# Reading a nanobody interface through its substitutions

The target is a helix-turn-helix type 11 domain-containing protein from Archaea.

Target sequence: MGFENLSKLERQLYEYIKRNDFVTTPWSTARAAQHLGVSREEVYKALAKLTKEIRDNIWIFYHDGALRVVAE

Starting nanobody, numbered sequentially along the chain: EVQLVESGGGLVQPGGSLTLSCAASGFTVSSYGMAWYRQAPGKKRELVANIDSSGSTLYMDSVKGRFTISRDNAKNSVYLQMNSLRAEDTAVYYCAKVDVTFVPGDIVWEVYWGQGTLVTVSS

Structure prediction before any mutation:
Amino acid sequence: MGFENLSKLERQLYEYIKRNDFVTTPWSTARAAQHLGVSREEVYKALAKLTKEIRDNIWIFYHDGALRVVAE
Amino acid sequence: EVQLVESGGGLVQPGGSLTLSCAASGFTVSSYGMAWYRQAPGKKRELVANIDSSGSTLYMDSVKGRFTISRDNAKNSVYLQMNSLRAEDTAVYYCAKVDVTFVPGDIVWEVYWGQGTLVTVSS
Repeated sequence: MGFENLSKLERQLYEYIKRNDFVTTPWSTARAAQHLGVSREEVYKALAKLTKEIRDNIWIFYHDGALRVVAE
Repeated sequence: EVQLVESGGGLVQPGGSLTLSCAASGFTVSSYGMAWYRQAPGKKRELVANIDSSGSTLYMDSVKGRFTISRDNAKNSVYLQMNSLRAEDTAVYYCAKVDVTFVPGDIVWEVYWGQGTLVTVSS
């Protein structure tokens, strides 16, 4: 369990989230897919895996009509 | 039916403390993300603190070190301990159940709100 169980894409998604302010900017699965060069399906599955494997380092919460995501 | 009932609000002086309670029914609090939000007059409702189903917590910077979210699974309740209160903490505080669902191609959400409890910080 933890970071060692993450694929390359999942680690790239984590770093994408960590280096961006998705508290101020609403989360967009589509923008993440475009940034990473993968499908939306690959992104949502990767995000779901992150919330399971490194749950102390990834946060999803609601604010002002959209979801926000934080990586620590 | 999901219901959330907040209590514990009141008038307190700057530097004081309050504990807010949220009694939940219609679901088990330990199975979901739970949160406290607040809404000051003329402002949007904003996140204060979040506790996920694993018990991990997230705090907004404005309250870090002063507020603590917790839950009591036996009482099916969520709490917000508020210390070192400031005038800017004056708001209606809402307990929330936040459902996040991963679906093909996206993530979606639904939020259930309590009725709110007023906290006034004034000398």

Every structure and binding effect described here is computed by a predictive model, not measured.

## 1. p.Pro104Val

Can valine replace this proline in the binder's CDR3 loop?

Prediction: The mutant is a poorer predicted binder, so the starting sequence remains the working design. Pro104 rests against Tyr44 on a target helix, whereas the valine mutant cannot be placed reliably. Proline's ring may both supply contact and restrain the loop.

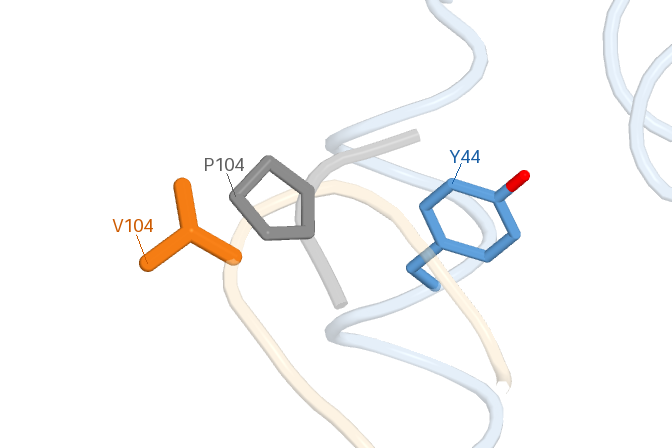
The p.Pro104Val substitution beside target Tyr44, with the old side chain gray, the new one orange and target residues blue. In every panel, a dashed line is a polar contact in that particular model; the text follows the consensus of the predictions, so the two can differ.

## 2. p.Gly105Ala

What does adding a methyl group at the next CDR3 position do?

Prediction: It is predicted to weaken binding, and glycine stays. Gly105 only grazes target Thr29, Arg40, Glu41 and Tyr44, yet alanine leaves the binding geometry uncertain. Perhaps the loop needs backbone angles that favor glycine.

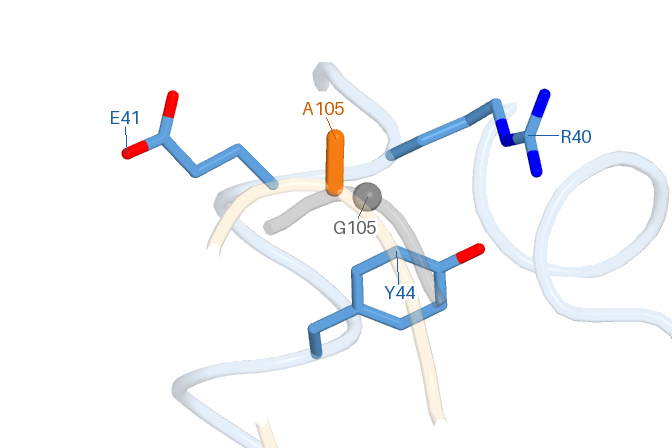
The p.Gly105Ala substitution near target Arg40, Glu41 and Tyr44.

## 3. p.Ser54Gly

What if a CDR2 serine loses its side chain?

Prediction: This is predicted to improve binding, and Gly54 enters the working design. Ser54 lay against target Arg55, which glycine hardly reaches. However, binder Ser56 now contacts Arg55 and gains hydrogen bonds to its backbone and to target Trp59, suggesting that glycine lets the loop settle more favorably.

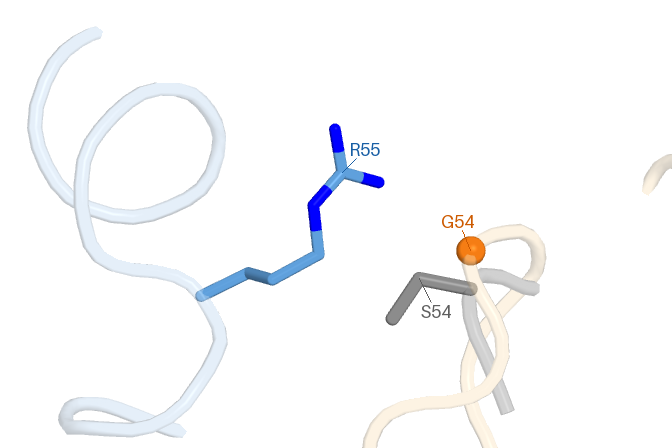
The p.Ser54Gly substitution beside target Arg55.

## 4. p.Pro104Leu

How does leucine, longer than valine, fare at CDR3 position 104?

Prediction: Leucine is predicted to be strongly deleterious, so proline is kept. No dependable complex emerges to show a replacement for proline's contact with target Tyr44. With both valine and leucine unfavorable, hydrophobicity alone seems insufficient here.

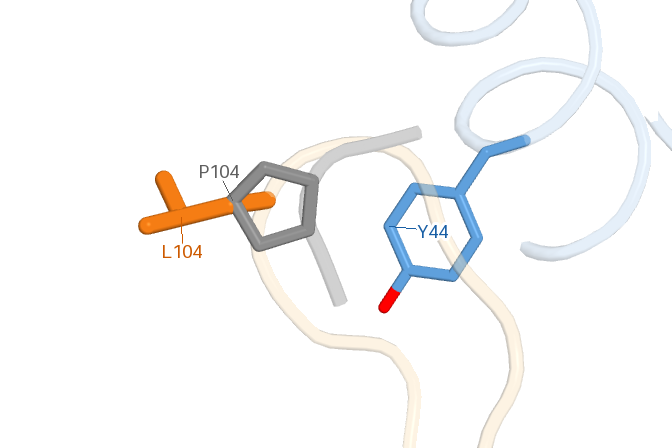
The p.Pro104Leu substitution beside target Tyr44.

## 5. p.Phe102Met

Can a flexible methionine stand in for this CDR3 aromatic ring?

Prediction: The substitution is predicted to impair binding severely and is dropped. Phe102 nestles among the target's helical Tyr44, Leu47 and Ala48 and its strand residue Ile60. The mutant's placement is unresolved; a flat, rigid ring probably fills this hydrophobic site better.

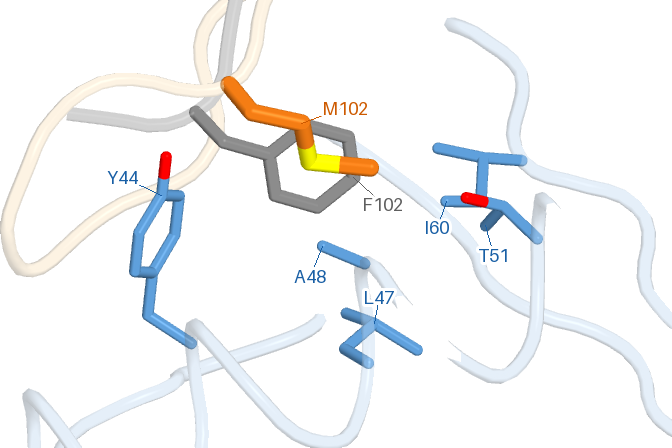
The p.Phe102Met substitution among target Tyr44, Leu47, Ala48, Thr51 and Ile60.

## 6. p.Asp106Met

What follows when a charged CDR3 residue becomes nonpolar?

Prediction: The result is a far poorer predicted binder, leaving the working design unchanged. Asp106 hydrogen-bonds to target Thr29. Methionine is poorly suited to that bond, which may explain why the mutant has no convincing bound arrangement.

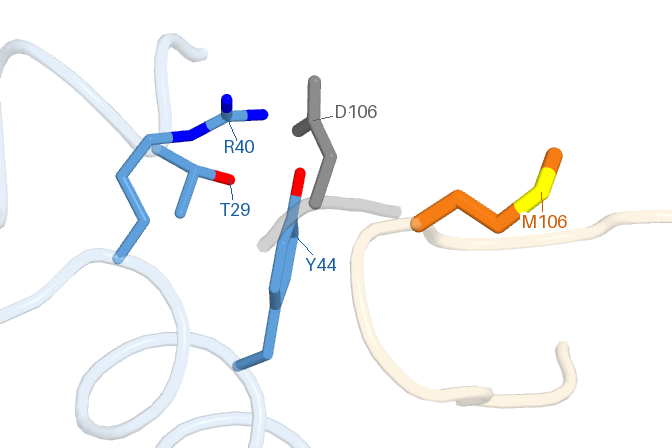
The p.Asp106Met substitution near target Thr29, Arg40 and Tyr44.

## 7. p.Gly54Thr + p.Phe102Ile

What about branched side chains in both CDR2 and CDR3?

Prediction: Together they are predicted to weaken binding greatly, and neither is kept. Gly54 skimmed target Arg55 and Phe102 occupied the hydrophobic site, but the new contacts cannot be trusted. Threonine may disturb CDR2, isoleucine may underfill the site, or both.

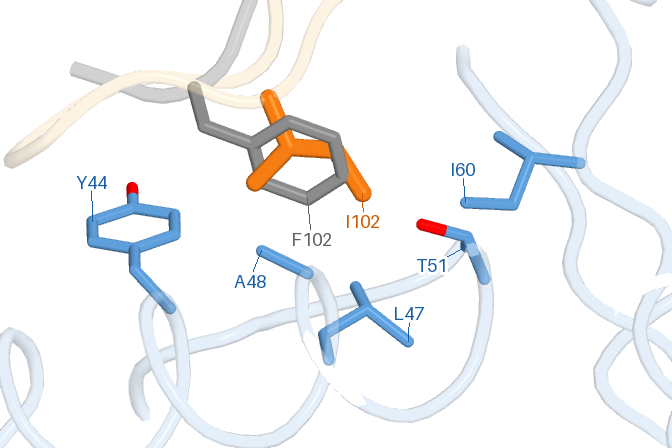
The p.Phe102Ile substitution among target Tyr44, Leu47, Ala48, Thr51 and Ile60.

## 8. p.Val108Asp

How does a negative charge in place of a CDR3 valine affect binding?

Prediction: It is predicted to be beneficial, and Asp108 joins the working design. Both valine and aspartate merely brush target Leu67, so the contacts do not explain the gain.

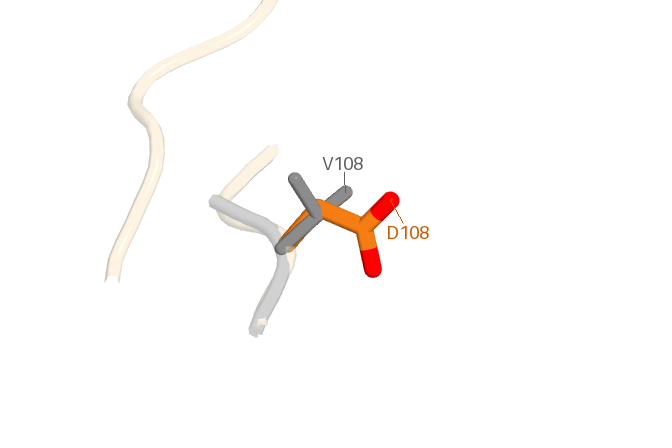
The p.Val108Asp substitution, with no target residue close enough to be drawn.

## 9. p.Thr57Val + p.Phe102Tyr

Suppose CDR2 loses a hydroxyl while CDR3 gains one: what happens?

Prediction: The pair is predicted to be highly deleterious and is set aside. Binder residue 57 keeps its backbone hydrogen bond to target Trp59. Tyr102 still meets target Tyr44 and Ala48 and adds a hydrogen bond to Thr51, but loses target Leu47 and Ile60. That bond may not repay the lost packing, although this mutant cannot separate the two substitutions.

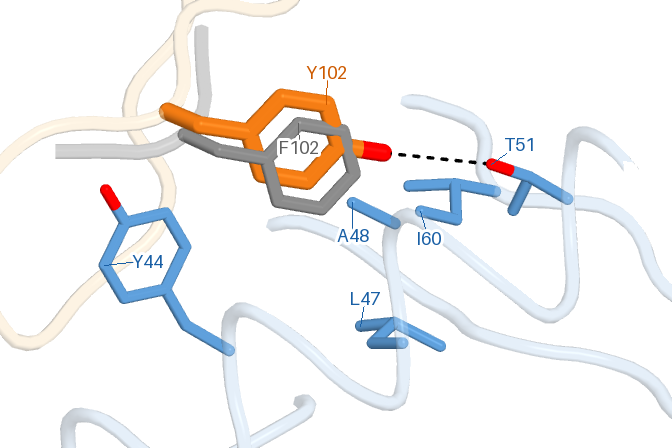
The p.Phe102Tyr substitution among target Tyr44, Leu47, Ala48, Thr51 and Ile60.

## 10. p.Ser56Phe

What comes of exchanging a small CDR2 serine for an aromatic ring?

Prediction: Phenylalanine is predicted to impair binding sharply, so serine remains. Ser56 hydrogen-bonds to target Asp56, Trp59 and the Arg55 backbone, while Phe56 only glances off Trp59. Binder Lys44 and Leu58 also lose packing with target Asp64 and Val70, respectively, and binder Thr57 loses its backbone bond. This spot appears to need something small and polar.

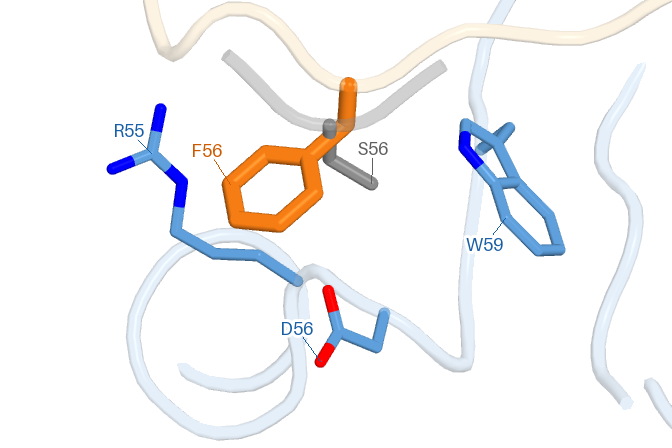
The p.Ser56Phe substitution near target Arg55, Asp56 and Trp59.

## 11. p.Thr57Ile + p.Asp106Asn

How does isoleucine in CDR2 combine with a neutral amide in CDR3?

Prediction: This mutant is a better predicted binder and becomes the working design. Ile57 preserves the backbone hydrogen bond to target Trp59, and Asn106 preserves the bond to target Thr29, though binder Leu58 loses contact with target Val70. These contacts offer no clear reason for the gain, and neither substitution can be credited alone.

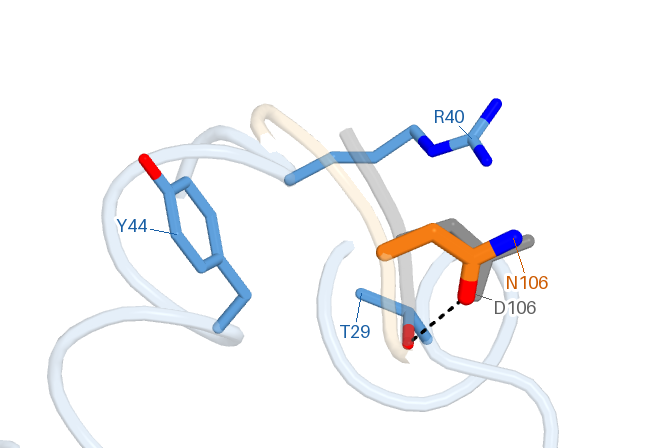
The p.Asp106Asn substitution near target Thr29, Arg40 and Tyr44.

## 12. p.Val100Met + p.Ile107Ser

What if one CDR3 side chain lengthens while another becomes small and polar?

Prediction: The combination is predicted to weaken binding drastically and is not retained. Met100 adds target Tyr44 to valine's partners, Ile60 and Leu67, but Ser107 loses isoleucine's hold on target Trp27, Leu47 and Leu67.

The binder shifts: its Asn50 and Asp52 gain hydrogen bonds to the target Ile60 backbone, while its Asp52 loses a salt bridge to target Arg55 and its Ser56 loses the bond to target Asp56. Removing a hydrophobic anchor is a plausible cause, though methionine may contribute.

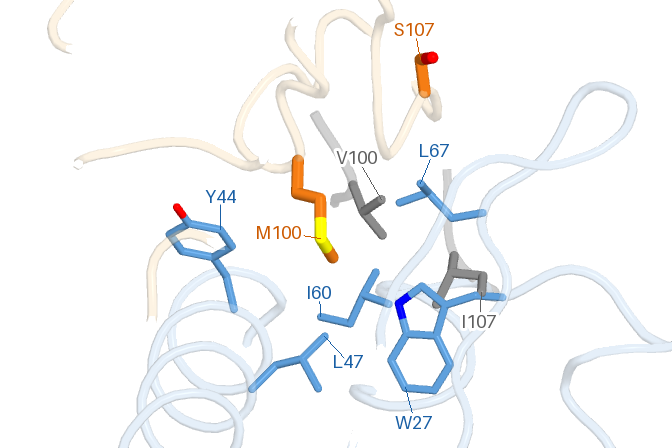
The p.Val100Met + p.Ile107Ser substitutions near target Trp27, Tyr44, Leu47, Ile60 and Leu67, with the old binder laid onto the new pose.

## 13. p.Phe102Tyr

What does tyrosine at CDR3 position 102 do by itself?

Prediction: It makes a much poorer predicted binder, and Phe102 stays. Phenylalanine's fit against target Tyr44, Leu47, Ala48 and Ile60 gives way to an uncertain complex. The added hydroxyl is thus enough to do harm, perhaps because this snug, nonpolar site accommodates it badly.

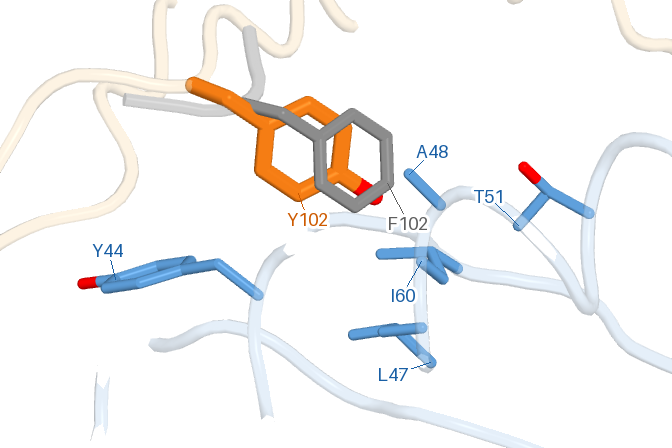
The p.Phe102Tyr substitution with target Tyr44, Leu47, Ala48, Thr51 and Ile60.

## 14. p.Val100Ile

Does one extra carbon at CDR3 position 100 matter?

Prediction: Isoleucine is predicted to strengthen binding and is carried forward. Like valine, it touches Ile60 and Leu67 on the target's strands. It may fill the same hydrophobic space more completely while keeping valine's branched shape.

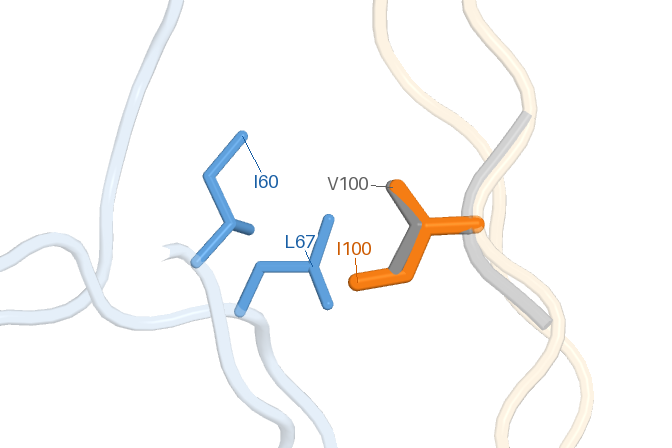
The p.Val100Ile substitution beside target Ile60 and Leu67.

## 15. p.Leu58Met

Are leucine and methionine interchangeable at this CDR2 position?

Prediction: The exchange is predicted to be deleterious, so Leu58 is retained. Either side chain lies against target Trp59 and Phe61, but in the mutant the binder's framework Met60 loses contact with Phe61. The cost may come through that neighbor.

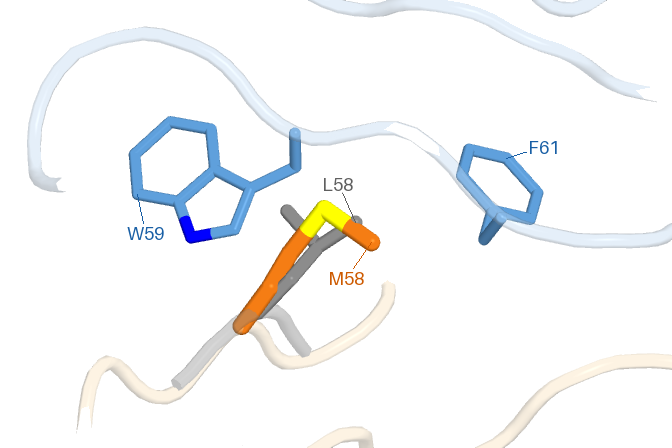
The p.Leu58Met substitution beside target Trp59 and Phe61.

## 16. p.Trp109Arg

Can arginine take over from a CDR3 tryptophan?

Prediction: Arginine is predicted to impair binding greatly and is rejected. Trp109 covers target Tyr62, Gly65 and Leu67, whereas the mutant finds no well-defined position. A flexible, charged side chain probably cannot reproduce that broad aromatic surface.

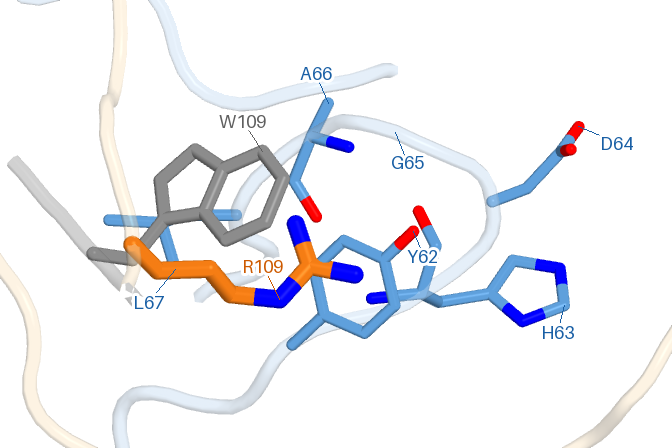
The p.Trp109Arg substitution near target Tyr62, Gly65 and Leu67, with the mutant laid onto the earlier design's pose.

## 17. p.Val103Tyr + p.Asn106Tyr

What do two new tyrosines bring to CDR3?

Prediction: They are predicted to weaken binding, and the working design stands. Binder residue 103 scarcely meets target Tyr44 before or after. Tyr106 trades the hydrogen bond to target Thr29 for a faint touch on Tyr44, a likely cost, though the substitutions are not tested separately.

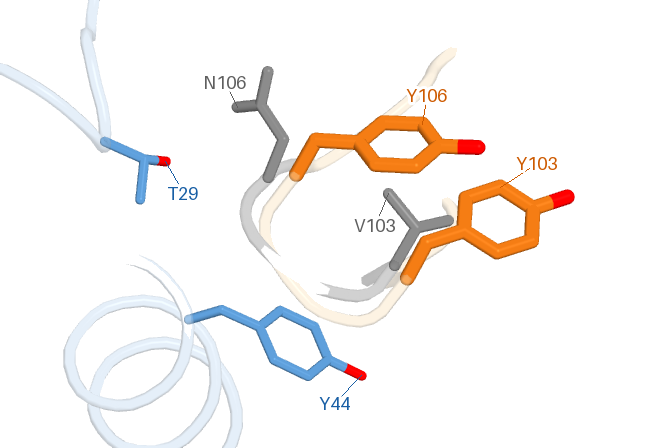
The p.Val103Tyr + p.Asn106Tyr substitutions near target Thr29 and Tyr44.

## 18. p.Asn106Leu

How does leucine, similar in shape to asparagine, behave at CDR3 position 106?

Prediction: It is predicted to be strongly deleterious, and asparagine stays. Leucine's side chain cannot form Asn106's hydrogen bond to target Thr29, and the mutant's orientation is unreliable. As with methionine, the missing polar group seems to matter.

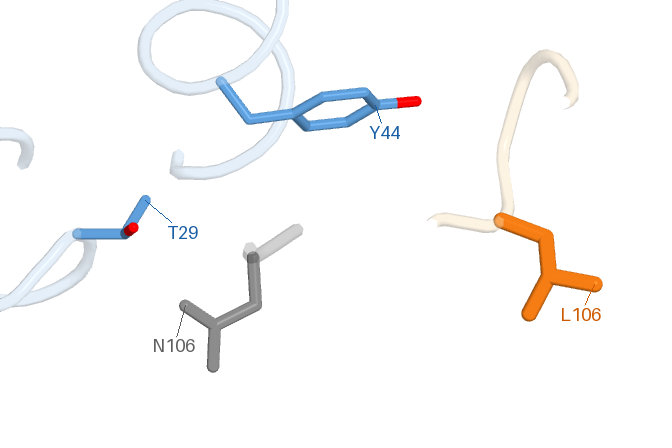
The p.Asn106Leu substitution near target Thr29 and Tyr44, with the mutant laid onto the earlier design's pose.

## What does this target want from a binder?

The best design carries p.Ser54Gly + p.Thr57Ile + p.Val100Ile + p.Asp106Asn + p.Val108Asp. It is a far better predicted binder than the start, with a confidently modelled interface.

Final sequence: EVQLVESGGGLVQPGGSLTLSCAASGFTVSSYGMAWYRQAPGKKRELVANIDSGGSILYMDSVKGRFTISRDNAKNSVYLQMNSLRAEDTAVYYCAKVDITFVPGNIDWEVYWGQGTLVTVSS

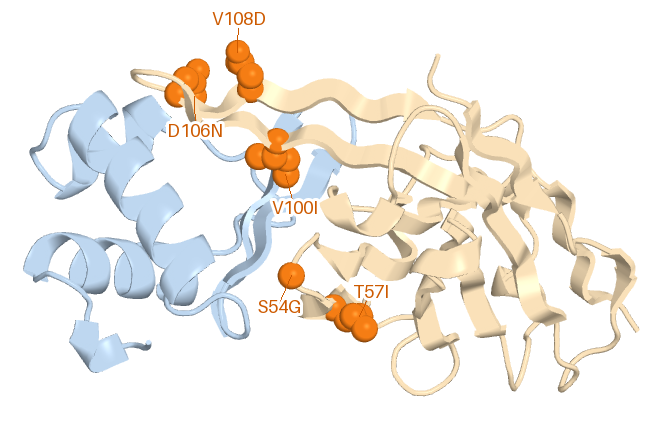
The whole final complex, with the target pale blue, the binder pale orange and side chains that differ from the start as orange spheres.

In CDR3, the predictions favor closely fitted hydrophobic side chains: Phe102 between the target's helix and strand, Ile100 and Ile107 around target Leu67, and Trp109 against target Tyr62. They also favor Pro104 and Gly105, probably for loop shape, a compact hydrogen-bonding Asn or Asp at 106 facing target Thr29, and Asp over Val at 108.

In CDR2, they favor Gly54, a small polar Ser56, and Leu58 against target Trp59 and Phe61, while Ile57 bonds through its backbone. Unvaried binder residues complete the modelled interface: Tyr37, Val111 and Trp113 meet target Tyr62, binder Leu47 and Met60 meet target Phe61, and binder Lys44 forms a salt bridge with target Asp64.

The predictions disfavor replacing or hydroxylating the binder's Phe102 ring, aromatic bulk at 56, nonpolar side chains at 106 and arginine at 109. Even a conservative substitution deserves a check on what happens to its neighbors.